Client: The target is a beta-lactamase-inhibitor-like PepSY-like domain-containing protein from Runella.

Target sequence: MKKHILIVALIALSFQSCKSEVSYDQLPQNVKKNFTANIPDAKDVKWEENADYYFAHFTENGEKGIALFYKADGNWVETEKALSLNDLTPLQKESLIKRGQIRQLKELKKNDSTDVIKVEVSK

Starting nanobody, numbered sequentially: QVQLQESGGGLVQPGGSLRLSCAASGSILSGNIVGWYRQAPGKQREPVAISFSPDETDYAEPVKGRFTISRDNAQNKVYLQMNSLKPEDTAVYYCWLFNASTQEPSWGQGTQVTVSS

Computed backbone of the complex, before any changes:
Amino acid sequence: MKKHILIVALIALSFQSCKSEVSYDQLPQNVKKNFTANIPDAKDVKWEENADYYFAHFTENGEKGIALFYKADGNWVETEKALSLNDLTPLQKESLIKRGQIRQLKELKKNDSTDVIKVEVSK
Amino acid sequence: QVQLQESGGGLVQPGGSLRLSCAASGSILSGNIVGWYRQAPGKQREPVAISFSPDETDYAEPVKGRFTISRDNAQNKVYLQMNSLKPEDTAVYYCWLFNASTQEPSWGQGTQVTVSS
Repeated sequence: MKKHILIVALIALSFQSCKSEVSYDQLPQNVKKNFTANIPDAKDVKWEENADYYFAHFTENGEKGIALFYKADGNWVETEKALSLNDLTPLQKESLIKRGQIRQLKELKKNDSTDVIKVEVSK
Repeated sequence: QVQLQESGGGLVQPGGSLRLSCAASGSILSGNIVGWYRQAPGKQREPVAISFSPDETDYAEPVKGRFTISRDNAQNKVYLQMNSLKPEDTAVYYCWLFNASTQEPSWGQGTQVTVSS
């Protein structure tokens, strides 16, 4: 028999990193360059920073996204963007529906040119 | 509100030159980021040349040494001088402006460049 693992909503809050707003003009030039190179369609952009990263919160095609840049060198780390089922091919949609009820669908793009679709499903 | 209109595209033989022009209205070039992107058939749109300021410009590797972006702030225009054109430069070329104050992009309608013998 498989045991069900109940995850309580109060399981250790990960440190919500201390984030501070930062204006576009305060960004290092390499962050500005990498932002334009990777996300030229982004709008409604809000910038934040913590000790390690700059964060761009943006909207693209009506969907929310977040892009991360290393504070040390301004290099692009990754972009995570919400997807809808309509953004998938019929084959992709069929494959994912077979795995369970889709709760969340996100596209993750990384600096190594690998694209990943993150799916959260319920059994 | 910001409008960008490209011109200067056309058919040219390999090794030839073209100069693309982009007229901006509704925003001034000074203080903004401007550039050129291109999209070949069946490919994703890609950056070609980006002017972050009059003194700071970035070029895609395939066009370095052949293409030059420039600004005319008095006429509110952006140019792309394309020399030593190759068939792989065939694409629709788009003018792009990023308003640094509002953090909003603007795109032109595109102009076709075809390099063929």

Consultant: All the structures and binding outcomes here are computed, not measured.

Client: The first mutant swaps N to S at position 99, a CDR3 residue with no steady hold on the target. Is that harmful or helpful?

Consultant: Harmful, the prediction suggests, and the binder no longer settles reliably on the target. The contacts don't explain it, though the swap may affect the loop's shape.

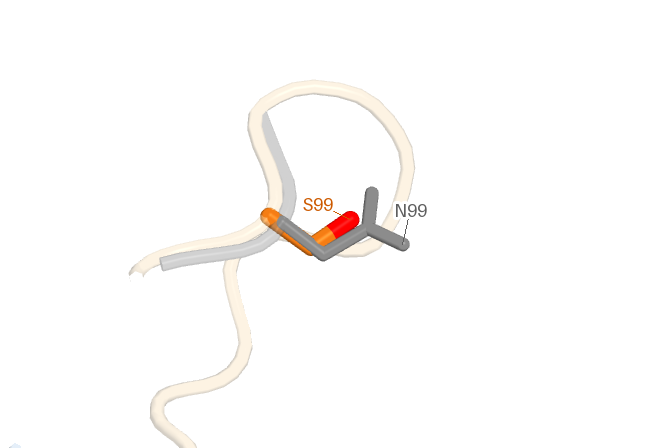
N to S at position 99, with no target residue near enough to draw; close-ups show old side chains in gray, new ones in orange and target residues in blue. These views use one predicted model apiece and draw its polar contacts as dashes; some don't hold up in repeat predictions, and the text doesn't count them.

Client: Take F to L at position 52, E to G at 104 and P to Y at 105 together. In CDR2, F52 rests on target K33 and T36. In CDR3, E104 touches target K43 and the D44 backbone, while P105 lies against target D41, A42 and K43. Does this favour or disfavour binding?

Consultant: It strongly disfavours predicted binding, leaving no dependable pose. Losing an aromatic ring, adding a flexible glycine and replacing a compact proline with something bulky could each contribute.

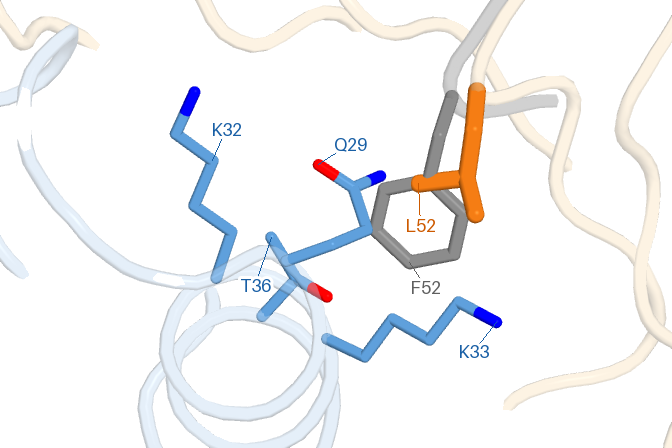
F to L at position 52, overlaid on the earlier pose, with target Q29, K32, K33 and T36.

Client: How does P to S at position 105 alone, replacing the ring against target D41 to K43, compare with the reference, our best design so far?

Consultant: It falls far short in predicted affinity, and its placement is uncertain. Proline restricts the backbone, so with these neighbours it may be holding CDR3 in shape.

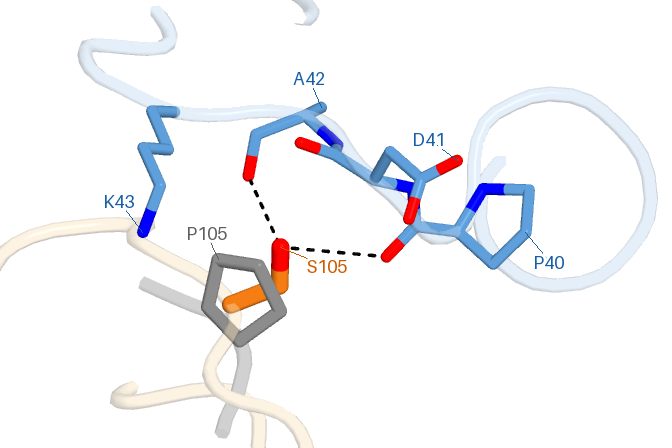
P to S at position 105, with target P40, D41, A42 and K43.

Client: Q103 in CDR3 packs against target Y24 and V45, and hydrogen bonds to target W47 and the V45 backbone. Would Q to E at position 103 be a step backward?

Consultant: Yes, modelled binding worsens sharply, with no convincing complex. Glutamate has much the same shape but cannot donate a side-chain hydrogen bond, which a backbone carbonyl needs. It probably also brings an unwelcome charge near target D44.

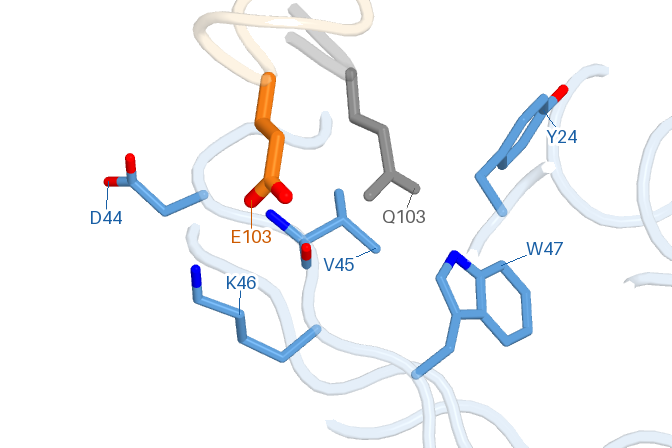
Q to E at position 103, with target Y24, D44, V45, K46 and W47.

Client: E104 touches target K43 and bonds to the D44 backbone, with its charge close to that aspartate's. Does E to S at position 104 lose affinity?

Consultant: No, it gains predicted affinity and becomes the reference. Serine keeps both contacts and adds a hydrogen bond to the D44 side chain. Binder Q103 now pairs backbone to backbone with target D44 and V45, replacing its earlier V45 bond, and binder D58 reaches target K33. Removing the repulsion likely lets the loop settle closer.

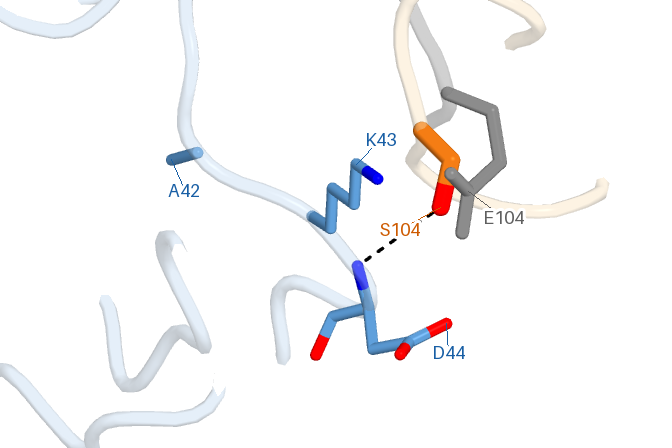
E to S at position 104, with target A42, K43 and D44.

Client: Next come P to E at position 54, S to E at 104 and P to G at 105. P54 in CDR2 has no lasting contact, S104 bonds to target D44, and P105 covers target D41 to K43. Harmful or helpful to the complex?

Consultant: Very harmful in the prediction, which finds no settled arrangement. The acid returns beside target D44, and losing two prolines may loosen the loops, but the effects can't be separated.

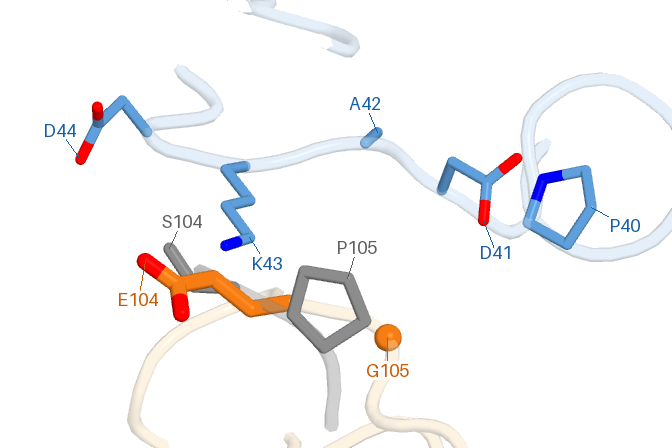
P to G at position 105 and S to E at 104, with target P40 through D44.

Client: F98 in CDR3 sits against target F35. Is F to Y at position 98 harmful or helpful?

Consultant: Harmful, going by the prediction. The ring still meets F35, but binder Q103 loses its backbone pairing with target V45, reverting to its earlier bond, and binder S104 lets go of the target D44 backbone. The added hydroxyl may fit this greasy patch poorly and shift the loop.

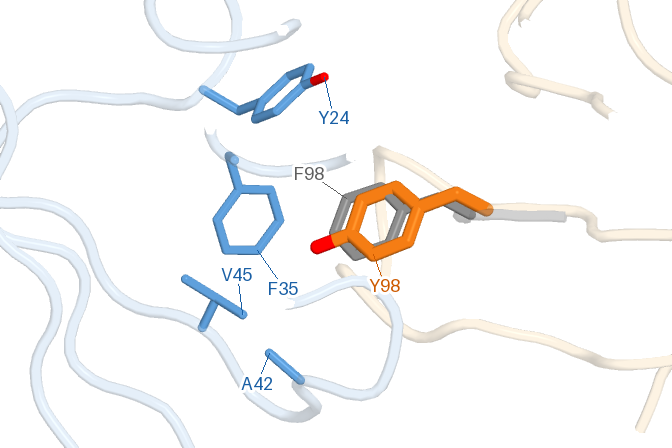
F to Y at position 98, with target Y24, F35, A42 and V45.

Client: F52 lies across K32, K33 and T36 on a target helix. Does F to Y at position 52 favour or disfavour binding?

Consultant: It disfavours modelled binding. Tyrosine keeps only K33, while binder D58 loses its contact with that lysine and binder P47 leaves target A37. Making room for the hydroxyl perhaps tilts this face off the helix.

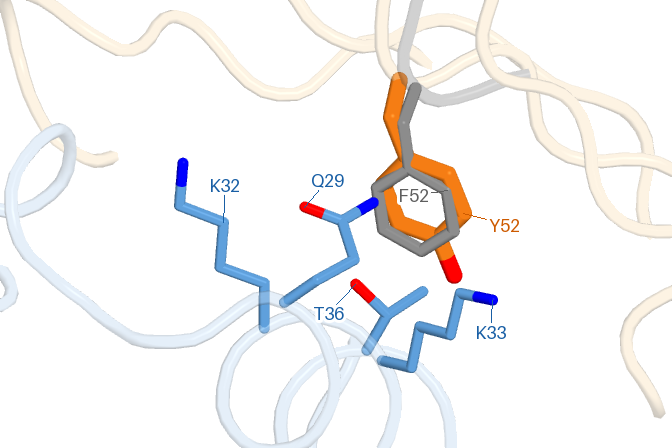
F to Y at position 52, with target Q29, K32, K33 and T36.

Client: N32 in CDR1 makes no consistent target contact. How does N to D at position 32 compare with the reference?

Consultant: It outperforms the reference in predicted affinity and takes its place. The aspartate stays clear of the target too, and the only new contact is binder W96 against target P40. That hardly explains the gain, which may be indirect.

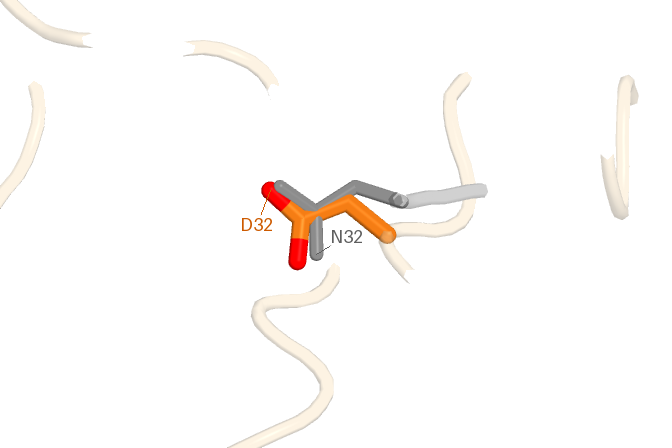
N to D at position 32, with no target residue near enough to draw.

Client: S104 touches target K43 and bonds to both backbone and side chain of target D44. Would S to N at position 104 be a step backward?

Consultant: Yes, predicted binding worsens. Yet asparagine keeps those contacts and also packs on D44, while binder F98 picks up target Y24. The contacts don't account for the loss; since serine also beats glutamate, small size may matter here.

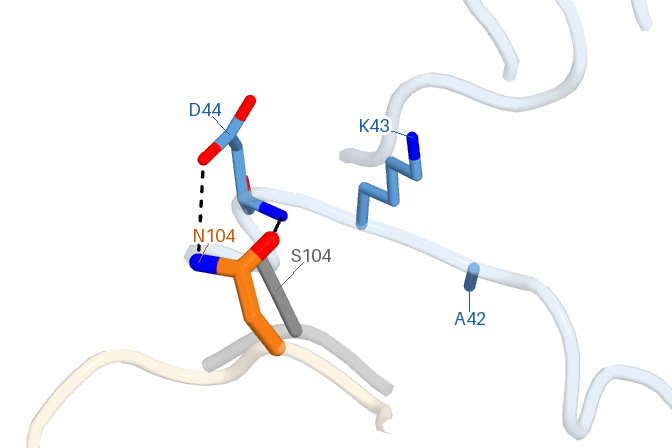
S to N at position 104, with target A42, K43 and D44.

Client: Consider D to L at position 58, S to E at 104 and P to N at 105. D58 in CDR2 forms a salt bridge with target K33, and the other two lie along target D41 to D44. Does this mutant lose affinity?

Consultant: Yes, a great deal of predicted affinity is lost, and no trustworthy pose emerges. Leucine cannot form the salt bridge, glutamate restores a like charge near target D44, and the proline's constraint goes. Any of these might be responsible.

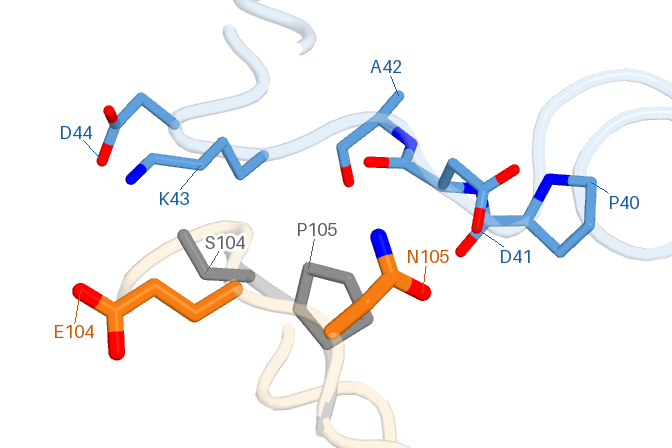
P to N at position 105 and S to E at 104, overlaid on the earlier pose, with target P40 through D44.

Client: I33 in CDR1 leans on target Y24. Is I to A at position 33 harmful or helpful to the complex?

Consultant: Neither; it is predicted to be roughly neutral, so the reference stays. Alanine only grazes Y24, but binder F98 now reaches that ring and may compensate. Binder P47 and W96 lose their packing on target A37 and P40, respectively, at little apparent cost.

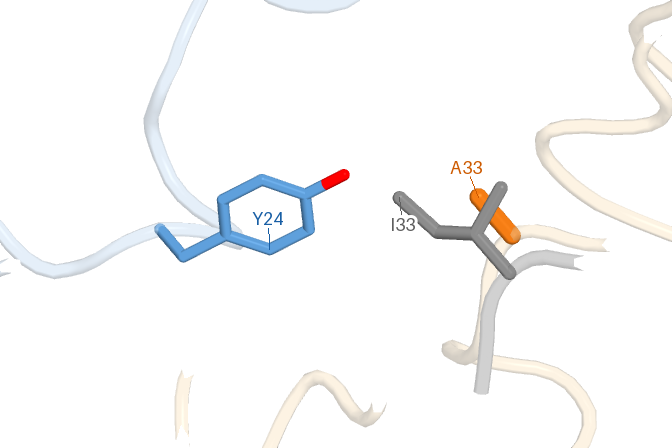
I to A at position 33, with target Y24.

Client: E56 in CDR2 touches target Q29 and hydrogen bonds to it. Is E to K at position 56 harmful or helpful?

Consultant: Neither, the prediction suggests, and we keep glutamate. Lysine scarcely reaches Q29. Tolerance of a reversed charge suggests a peripheral position where a long side chain can turn toward solvent.

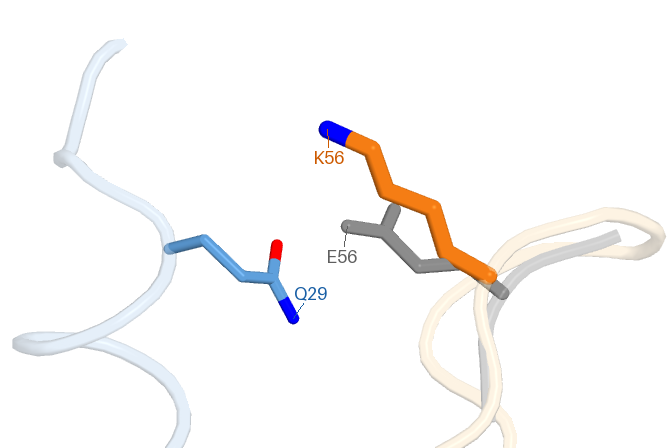
E to K at position 56, with target Q29.

Client: In the reference, F98 contacts target F35 and V45. Does F to M at position 98 favour or disfavour binding?

Consultant: It heavily disfavours computed binding, and the binder finds no stable placement. Methionine is hydrophobic but flexible, and probably cannot stand in for a flat, rigid ring.

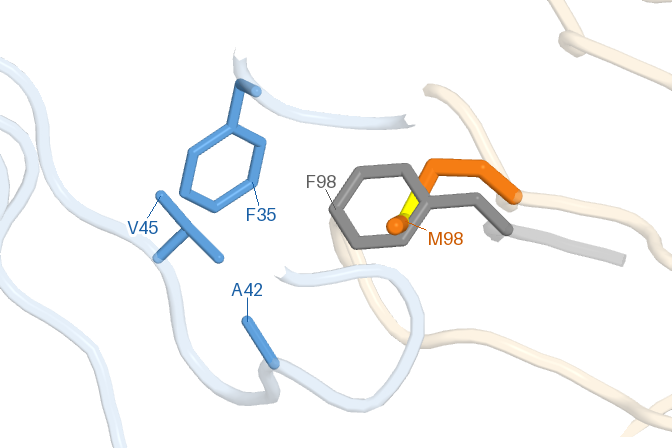
F to M at position 98, with target F35, A42 and V45.

Client: What about D to R at position 58, where the aspartate pairs with target K33? How does that compare with the reference?

Consultant: Its predicted affinity falls far below, with no clear binding pose. The likely cause is that a salt bridge gives way to a bulky positive group facing a positive lysine.

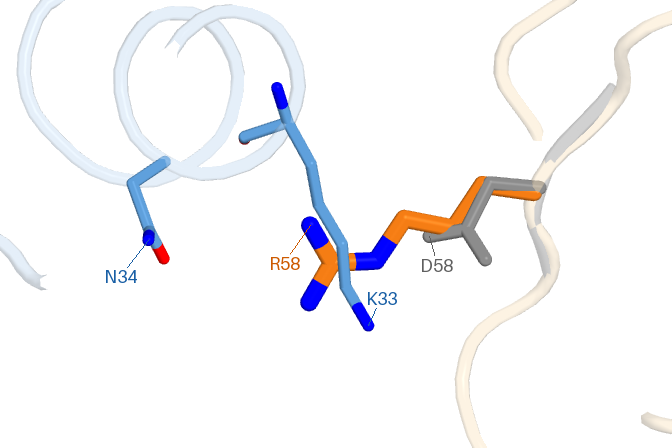
D to R at position 58, overlaid on the earlier pose, with target K33 and N34.

Client: Now combine E to D at position 56, N to S at 99 and P to S at 105. E56 bonds to target Q29, N99 has no steady partner, and P105 rests on target D41 to K43. Would that be a step backward?

Consultant: No, a predicted step forward, and all three swaps enter the reference. D56 keeps the Q29 bond and forms a salt bridge with target K33. S99 still has no partner. S105 hydrogen bonds to the backbone of target P40, D41 and A42, and its own backbone bonds to target A42 and K43. Binder F98 and A100 gain target Y24, although binder Y37, P47 and F52 lose contacts with target T36, A37 and K32, respectively.

Both serine swaps hurt on their own in the starting design, so context matters. Serine offers a hydroxyl and a backbone NH that proline lacks, perhaps useful only once S104 lets the loop sit close. Still, no single swap can take the credit.

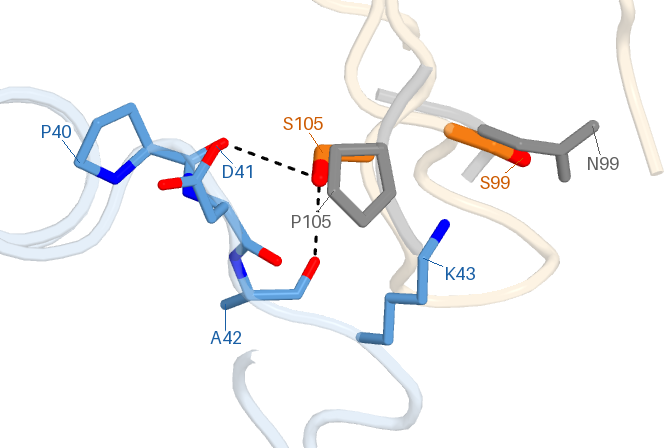
P to S at position 105 and N to S at 99, with target P40, D41, A42 and K43.

Client: With S105 bonded along the target's P40 to K43 loop, does S to D at position 105 lose affinity?

Consultant: Yes, modelled affinity drops steeply and the pose becomes unreliable. Aspartate cannot donate the hydroxyl's hydrogen bonds, and presumably pushes a negative charge against backbone carbonyls near target D41.

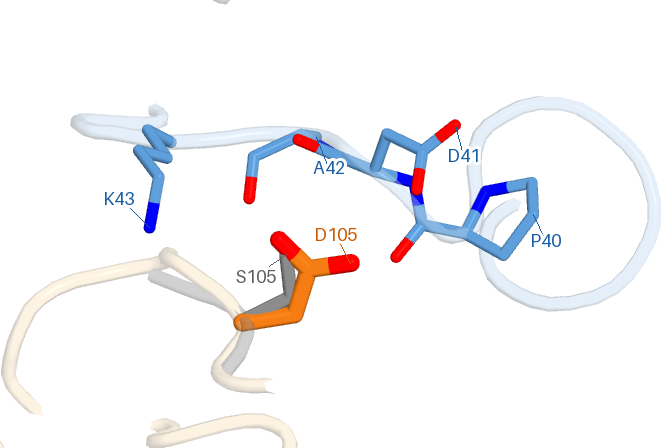
S to D at position 105, overlaid on the earlier pose, with target P40, D41, A42 and K43.

Client: F98 now touches target Y24, F35 and V45. Is F to L at position 98 harmful or helpful to the complex?

Consultant: Very harmful, as predicted here, with no well-defined complex. Alongside the methionine and tyrosine mutants, this suggests that the patch needs an aromatic ring without a polar tip.

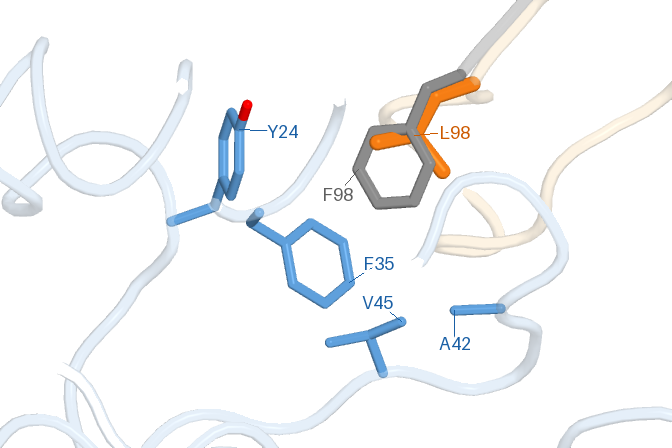
F to L at position 98, with target Y24, F35, A42 and V45.

Client: Which design is best overall?

Consultant: The one carrying N to D at position 32, E to D at 56, N to S at 99, E to S at 104 and P to S at 105. It is predicted to bind far better than the start, with a confidently modelled interface.

Its sequence: QVQLQESGGGLVQPGGSLRLSCAASGSILSGDIVGWYRQAPGKQREPVAISFSPDDTDYAEPVKGRFTISRDNAQNKVYLQMNSLKPEDTAVYYCWLFSASTQSSSWGQGTQVTVSS

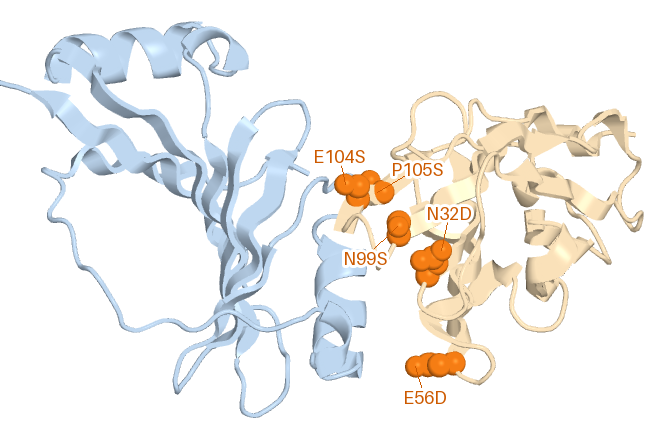
The whole final complex, with the target pale blue, the binder pale orange and side chains that differ from the start as orange spheres.

Client: So what does this target want from a binder?

Consultant: The predictions favour a CDR3 that hydrogen bonds along the target backbone from P40 to V45. That means a neutral glutamine at binder position 103 and a small serine at 104. Serine suits 105 in the final combination, though it fails alone in the starting design.

They also favour phenylalanine at binder position 98, against target Y24, F35 and V45, and at 52, against target K33 and T36. Binder D58 pairs with K33, helped by D56 at a more tolerant position. Aspartate is preferred at binder position 32 for unclear reasons. Binder Y37, R45, W96 and W107 surround target P40 and D41, but no mutant tests them.

What the predictions discourage in the binder is an acid at 103, 104 or 105, asparagine at 104, arginine at 58, tyrosine at 52 or 98, and non-aromatic substitutes for F98.